This site on ammonia monooxygenase asks a binder to handle two kinds of chemistry at once. Aromatic and aliphatic side chains, which are favorable to bury, lie among carboxylates and lysines, which are costly to strip of water unless they get a polar partner.

Target sequence: MPKVNFCNNNKSLLFDCPGCKYPHKVNVEAFEDQPVWQYNGNADSPTISPSIRVKWDEGDDHRQCCCHSFVTDGKIQFLNDCTHALAGQTVELPDWSCL

The starting binder, a 71-residue helical miniprotein: DRLLEMIEKVRPYLSPEQRDILIKMYNMMSGKERENMYRPLKTFYEEGDRDFLEIMLERYRKVLEAYENAQ

Structures and outcomes here are all computed: a prediction, not an assay, decides each gain or loss.

At the start, binder helix 3 runs past target Tyr22, Trp56 and Glu58, while helix 4 covers target Cys7, Leu14, Pro23 and Trp96. Each variant adds mutations to the running best binder and is compared with it.

## Variant 1: K32R, F52L, R59L, V63N

Binder Lys32 pairs with target Glu58, Phe52 rests on target Cys7, Leu14 and Pro23, and Val63 grazes target Leu99. Binder Arg59 forms a salt bridge with target Asp16 and also meets Trp96, Ser97 and Cys98. Replacing all four brings a large predicted loss. No reliable binding mode emerges, possibly because a charge pair and an aromatic contact vanish together.

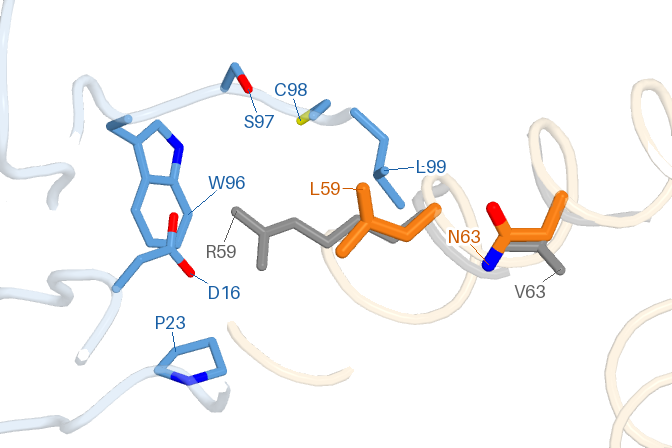
R59L and V63N overlaid on the earlier pose near target Asp16, Trp96 and Leu99, with old side chains gray, new ones orange and target residues blue. In every panel, a dashed line is a polar contact in that particular model; the text counts only contacts that most of the models share.

## Variant 2: K62R

Lys62, on binder helix 4, lies against target Cys98 and Leu99. With arginine, the prediction is essentially unchanged, and lysine stays. The new side chain retains the Cys98 contact, suggesting that either long, positive residue serves.

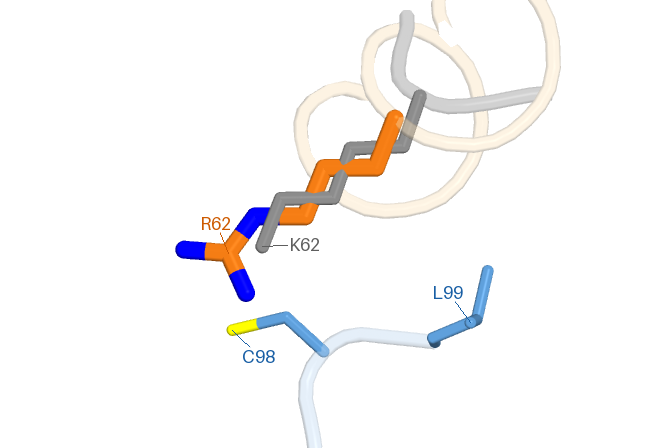
K62R beside target Cys98 and Leu99.

## Variant 3: K32R, F52Y, I55W, R59P

Binder Lys32, Phe52 and Arg59 change again, now with Ile55, which leans on target Trp96. The predicted loss is large, and the binder cannot be placed with confidence. Proline probably distorts helix 4 besides removing the salt bridge, although the bulkier aromatics could also contribute.

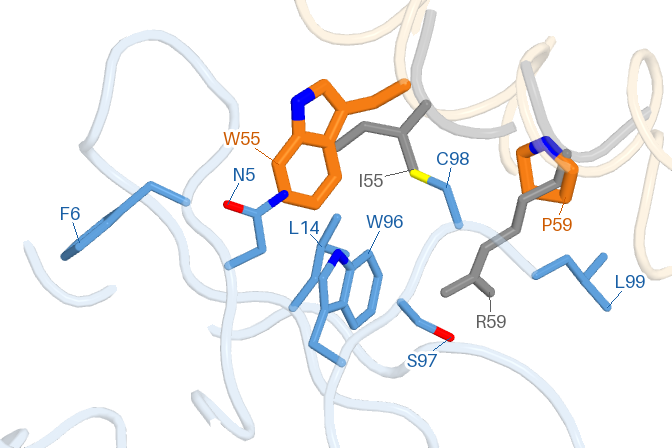
R59P and I55W overlaid on the earlier pose near target Leu14, Trp96 and Ser97.

## Variant 4: R39P, F52M

Binder Arg39 lies along target Tyr22 and Trp56, while Phe52 covers the patch around target Leu14. This pair produces a large predicted loss, leaving no dependable complex. A proline within helix 3 and a flexible chain replacing a flat ring are both plausible causes.

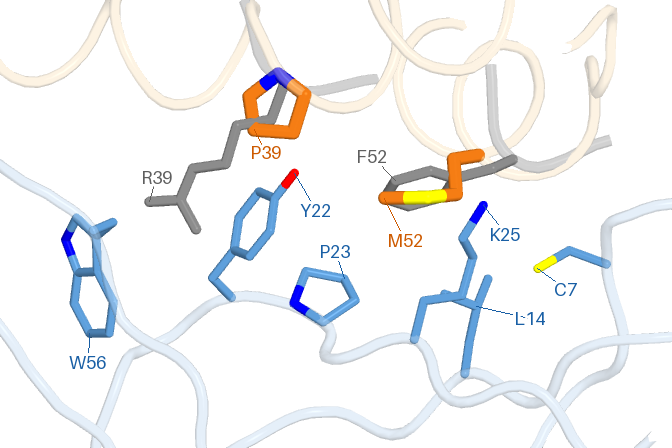
F52M and R39P overlaid on the earlier pose near target Leu14, Tyr22, Pro23 and Trp56.

## Variant 5: V63L

Val63, on binder helix 4, only brushes target Leu99. Leucine makes no appreciable difference to the prediction and is not kept. It finds no lasting partner, so the position seems peripheral. Binder Glu47 also loses its hydrogen bond to target Gln34, at no evident cost.

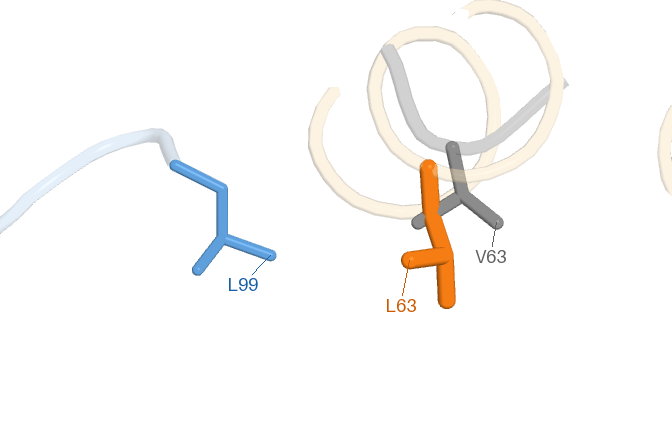
V63L beside target Leu99.

## Variant 6: T43H

Thr43, on binder helix 3, scarcely reaches target Lys25. Histidine gives a large predicted gain and joins the running best. Its ring lies against Lys25 and hydrogen-bonds to it, so longer reach with a polar tip may explain the benefit. The neighbors shift too: binder Glu47 releases target Lys25 and Gln34, and binder Asp49 moves its hydrogen bond from the backbone of target Asn8 to the side chain.

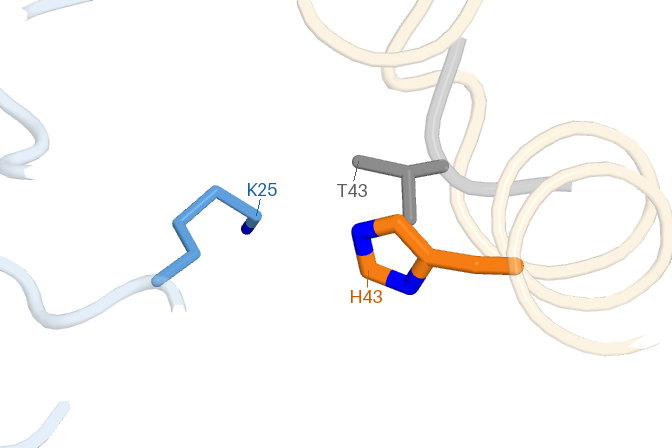
T43H beside target Lys25.

## Variant 7: K32Y, R59L

Binder Lys32 and Arg59 pair with target Glu58 and Asp16, respectively. Making both neutral leads to a large predicted loss. The docking becomes uncertain, perhaps because two target carboxylates are left without their partners.

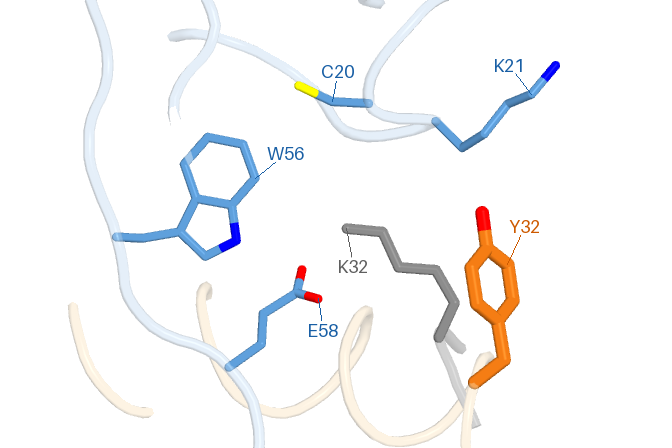
K32Y overlaid on the earlier pose near target Cys20, Lys21, Trp56 and Glu58.

## Variant 8: R39Y, P40I, D49G, F52Y

Binder Arg39, Pro40 and Phe52 all touch target Tyr22, and Asp49, in the loop before helix 4, links to target Asn8 and Lys25. The result is a large predicted loss with no trustworthy pose. Glycine may loosen the loop while deleting its polar contacts, but the four effects cannot be separated.

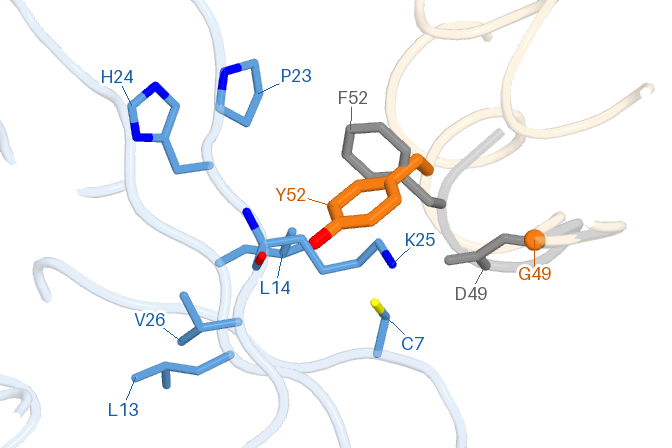
F52Y and D49G overlaid on the earlier pose near target Leu14, Pro23 and Lys25.

## Variant 9: F52D

In the running best, binder Phe52 nestles among target Leu14, Tyr22 and Pro23. Aspartate alone is enough for a large predicted loss, and no convincing complex forms. This mostly nonpolar patch presumably suits a broad hydrophobic ring and offers little to offset burying a charge.

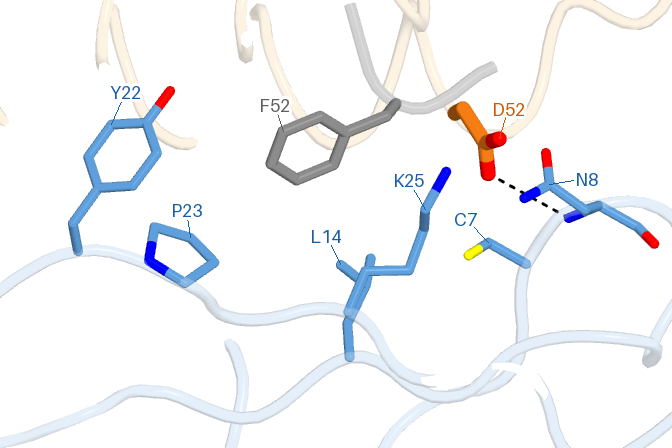
F52D among target Leu14, Tyr22, Pro23 and Lys25.

## Variant 10: R2E

Arg2, on binder helix 1, now makes a salt bridge and a backbone hydrogen bond with target Asp57. Reversing its charge causes a large predicted loss. The binder has no settled placement, most likely because glutamate is repelled by the acidic cluster of target Asp57, Glu58 and Asp60.

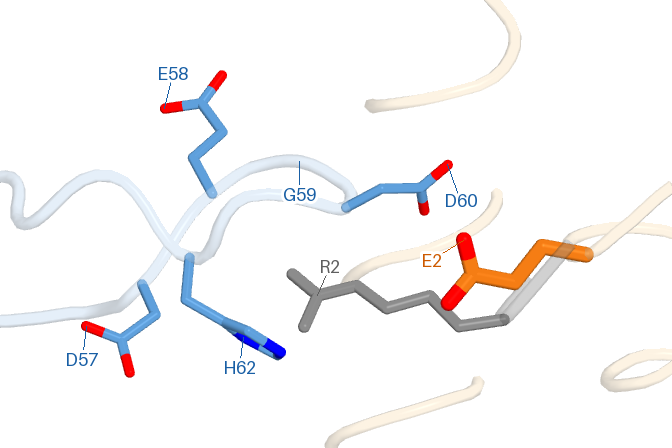
R2E near target Asp57, Glu58 and Asp60.

## Variant 11: E35D, D51A

Binder Glu35 touches target Glu58 and hydrogen-bonds to the Gly59 backbone. Binder Asp51 sits against target Cys7 and Asn8, bonding to the latter's backbone. Shortening both gives a predicted loss.

Binder Asp35 keeps the old contacts, with its charge close to target Glu58, while Ala51 touches target Lys25 instead. Binder His43 lets go of Lys25, and Asp49 loses its bond to target Asn8. This thinner polar network may outweigh new contacts from binder Arg2 and Ile55.

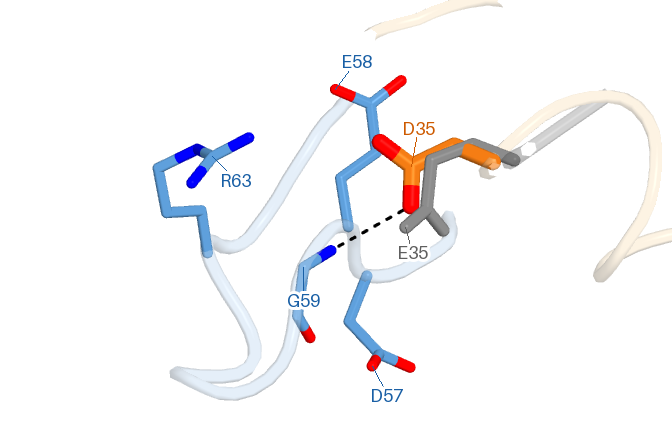
E35D near target Asp57, Glu58, Gly59 and Arg63.

## Variant 12: P40I, R59M

Binder Pro40 touches target Tyr22, and Arg59 engages target Asp16, Trp96 and the Ser97 backbone. A large predicted loss follows. Isoleucine still meets Tyr22, but methionine only skims the Trp96 region and cannot pair with Asp16. The missing salt bridge is a likely cause, though binder His43 and Asp49 also lose hydrogen bonds.

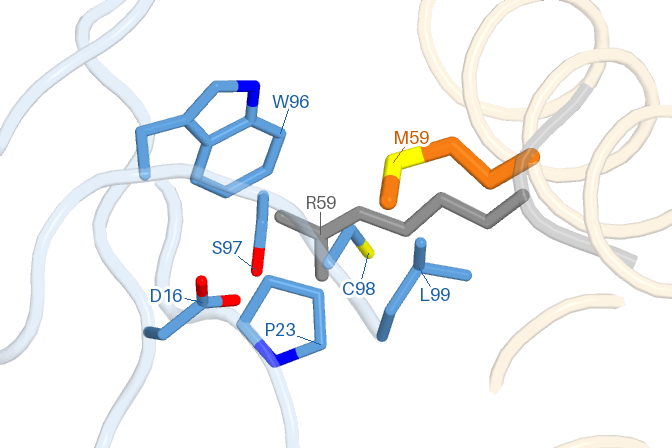
R59M near target Asp16, Trp96 and Ser97.

## Variant 13: E35H, I55V

Binder Glu35 contacts target Glu58 and Gly59, while Ile55 sits loosely near target Leu14, Trp96 and their neighbors. Together the mutations register a large predicted loss, with no credible pose. The modest contacts being replaced do not readily explain its size.

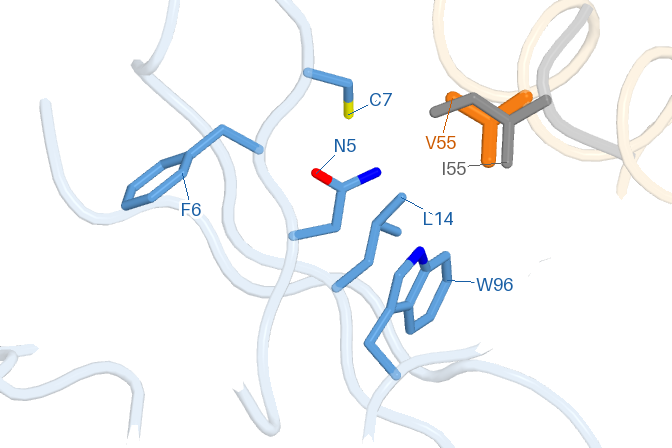
I55V near target Phe6, Cys7, Leu14 and Trp96.

## Variant 14: Y38F, P40L

On binder helix 3, Tyr38 has no persistent target contact and Pro40 rests against target Tyr22. The pair yields a predicted gain, and both mutations carry forward.

Binder Phe38 stays off the interface, while the Leu40 backbone hydrogen-bonds to target Tyr22. Removing proline restores an amide hydrogen and may regularize the helix, though neither mutation is tested alone. The gain comes despite binder His43 leaving target Lys25 and Asp49 losing its bond to target Asn8.

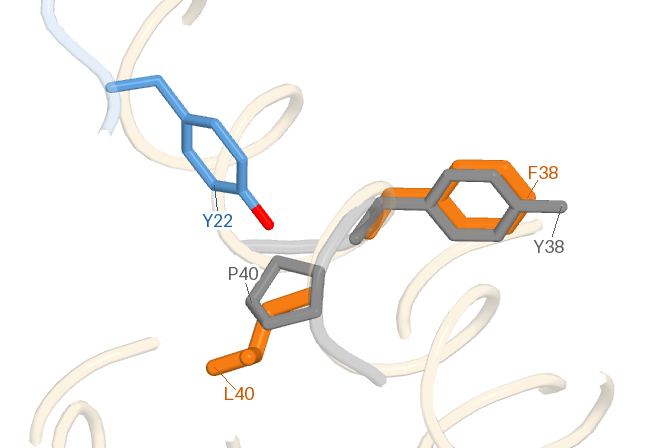
P40L and Y38F with target Tyr22.

## Variant 15: N36I, R59D

Binder Asn36 hydrogen-bonds to the backbone of target Lys21 and touches Tyr22, while Arg59 holds target Asp16 and Trp96. Here the predicted loss is large and the binding mode unresolved. Isoleucine cannot supply that hydrogen bond, and aspartate probably repels Asp16.

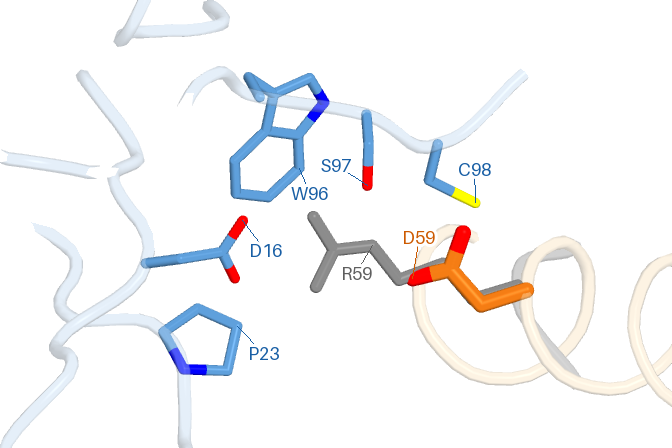
R59D overlaid on the earlier pose near target Asp16 and Trp96.

## Variant 16: E35H, L40Q, I55V, R59Y

The partners of binder Glu35, Leu40, Ile55 and Arg59 include target Gly59, Tyr22, Leu14 and Asp16, respectively. Changing all four means a large predicted loss, without a reliable structure to inspect. Tyrosine's inability to form the Asp16 salt bridge is one possible contributor.

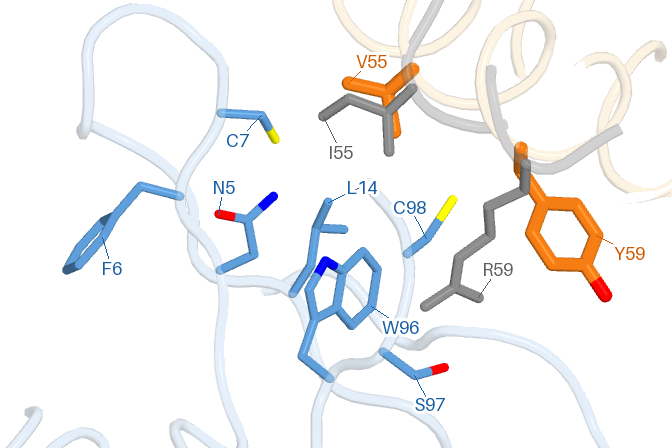
R59Y and I55V overlaid on the earlier pose near target Leu14 and Trp96.

## Variant 17: M28F, R39E, L40I, F52V

Met28, on binder helix 2, makes no regular target contact, whereas binder Arg39, Leu40 and Phe52 surround target Tyr22. The variant suffers a large predicted loss, and its placement is unclear. Valine may underfill the ring's space, and glutamate is probably a poorer neighbor than arginine for target aromatics.

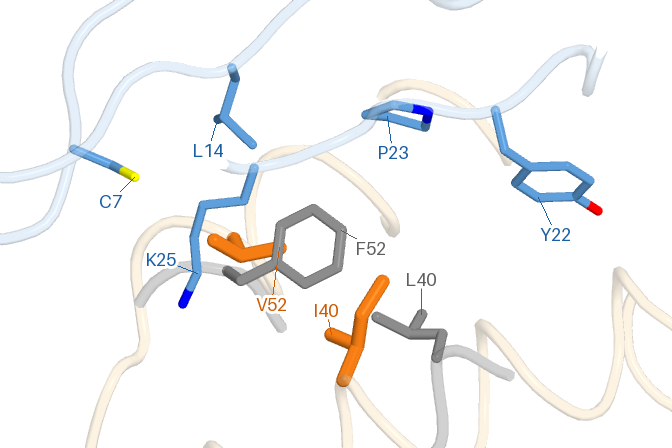
F52V and L40I near target Leu14, Tyr22 and Pro23.

## Variant 18: R2H, L40F, F52L, K62M

Binder Arg2 pairs with target Asp57, Leu40 bonds to target Tyr22, Phe52 covers target Leu14, Tyr22 and Pro23, and Lys62 touches target Leu99. The combination comes out as a large predicted loss.

Binder His2 trades the salt bridge for a hydrogen bond to target Asp60, and Leu52 retains only target Pro23. Binder Phe40 keeps its backbone bond and adds packing against target Tyr22, while Met62 hardly reaches target Leu99. The lost charge pair and reduced hydrophobic cover seem the likeliest causes.

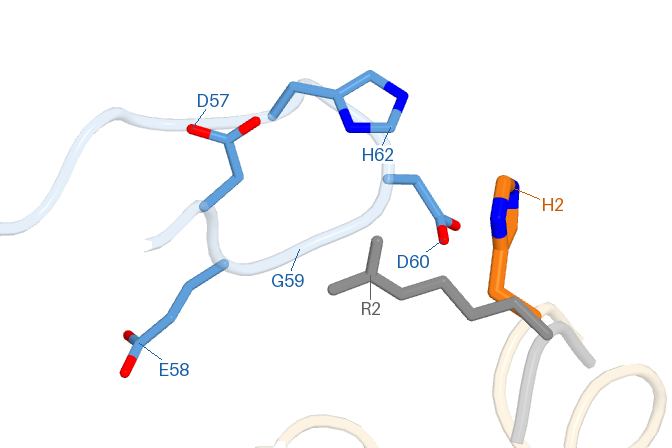
R2H near target Asp57, Asp60 and His62.

## Variant 19: E35D, L41A, E47T, L64I

Binder Glu35 meets target Glu58 and Gly59, while binder Leu41, Glu47 and Leu64 have no stable target partners at this stage. The four mutations deliver a predicted gain and enter the running best.

Binder Asp35 keeps both contacts despite the nearby negative charge, Thr47 grazes target Glu32, and Ala41 and Ile64 remain off the interface. Binder Lys32 gains a hydrogen bond to the backbone of target Cys20, and His43 returns to target Lys25. Helix 3 may be seated better, but no single mutation earns the credit, and E35D also appears in the loss of variant 11.

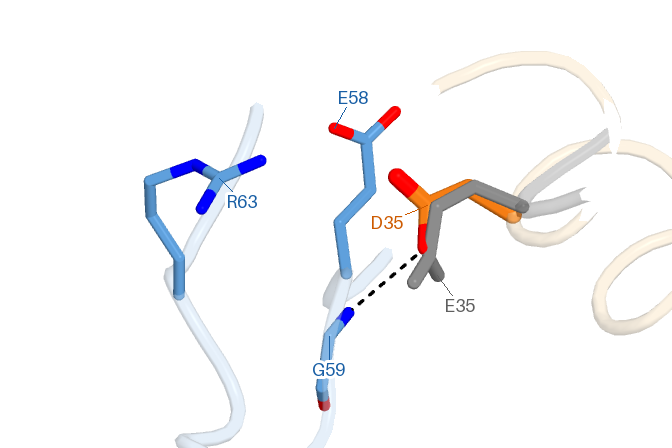
E35D beside target Glu58, Gly59 and Arg63.

## What this target wants

The overall best is variant 19: DRLLEMIEKVRPYLSPEQRDILIKMYNMMSGKERDNMFRLAKHFYETGDRDFLEIMLERYRKVIEAYENAQ

It carries E35D, Y38F, P40L, L41A, T43H, E47T and L64I, with a confidently modelled interface and a large predicted gain over the start.

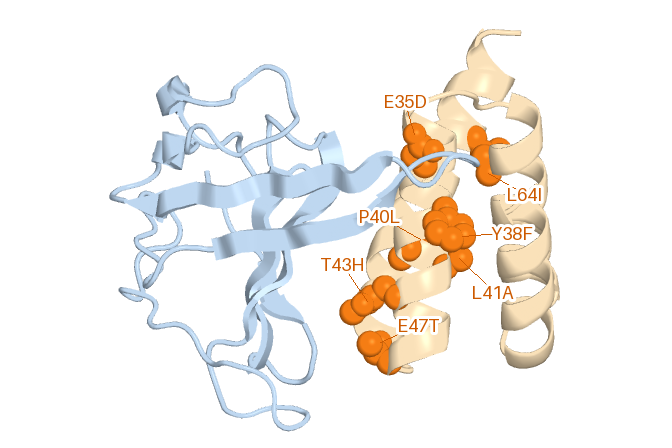
The final complex, with the target pale blue, the binder pale orange and side chains that differ from the start as orange spheres.

The predictions favor a hydrophobic center flanked by matched polar contacts. Single mutations give the clearest evidence, supporting an aromatic Phe52 over target Leu14, Tyr22 and Pro23, a positive Arg2 beside target Asp57, and His43 within hydrogen-bonding reach of target Lys25.

They also favor keeping binder Arg59 against target Asp16 and Trp96. Every variant replacing it shows a large predicted loss, although each carries other mutations. Similarly indirect evidence supports binder Arg39 against target Tyr22 and Trp56, Lys32 opposite target Glu58, and hydrogen-bonding side chains at binder positions 36, 49 and 51. Binder Leu40 is favored together with Phe38, while positions 62 and 63 tolerate conservative changes.

The changes to avoid, by these predictions, are negative charge at binder positions 2 and 52 and, less certainly, removing the positive charge at 59, shrinking the ring at 52, or putting proline into the contacting helices.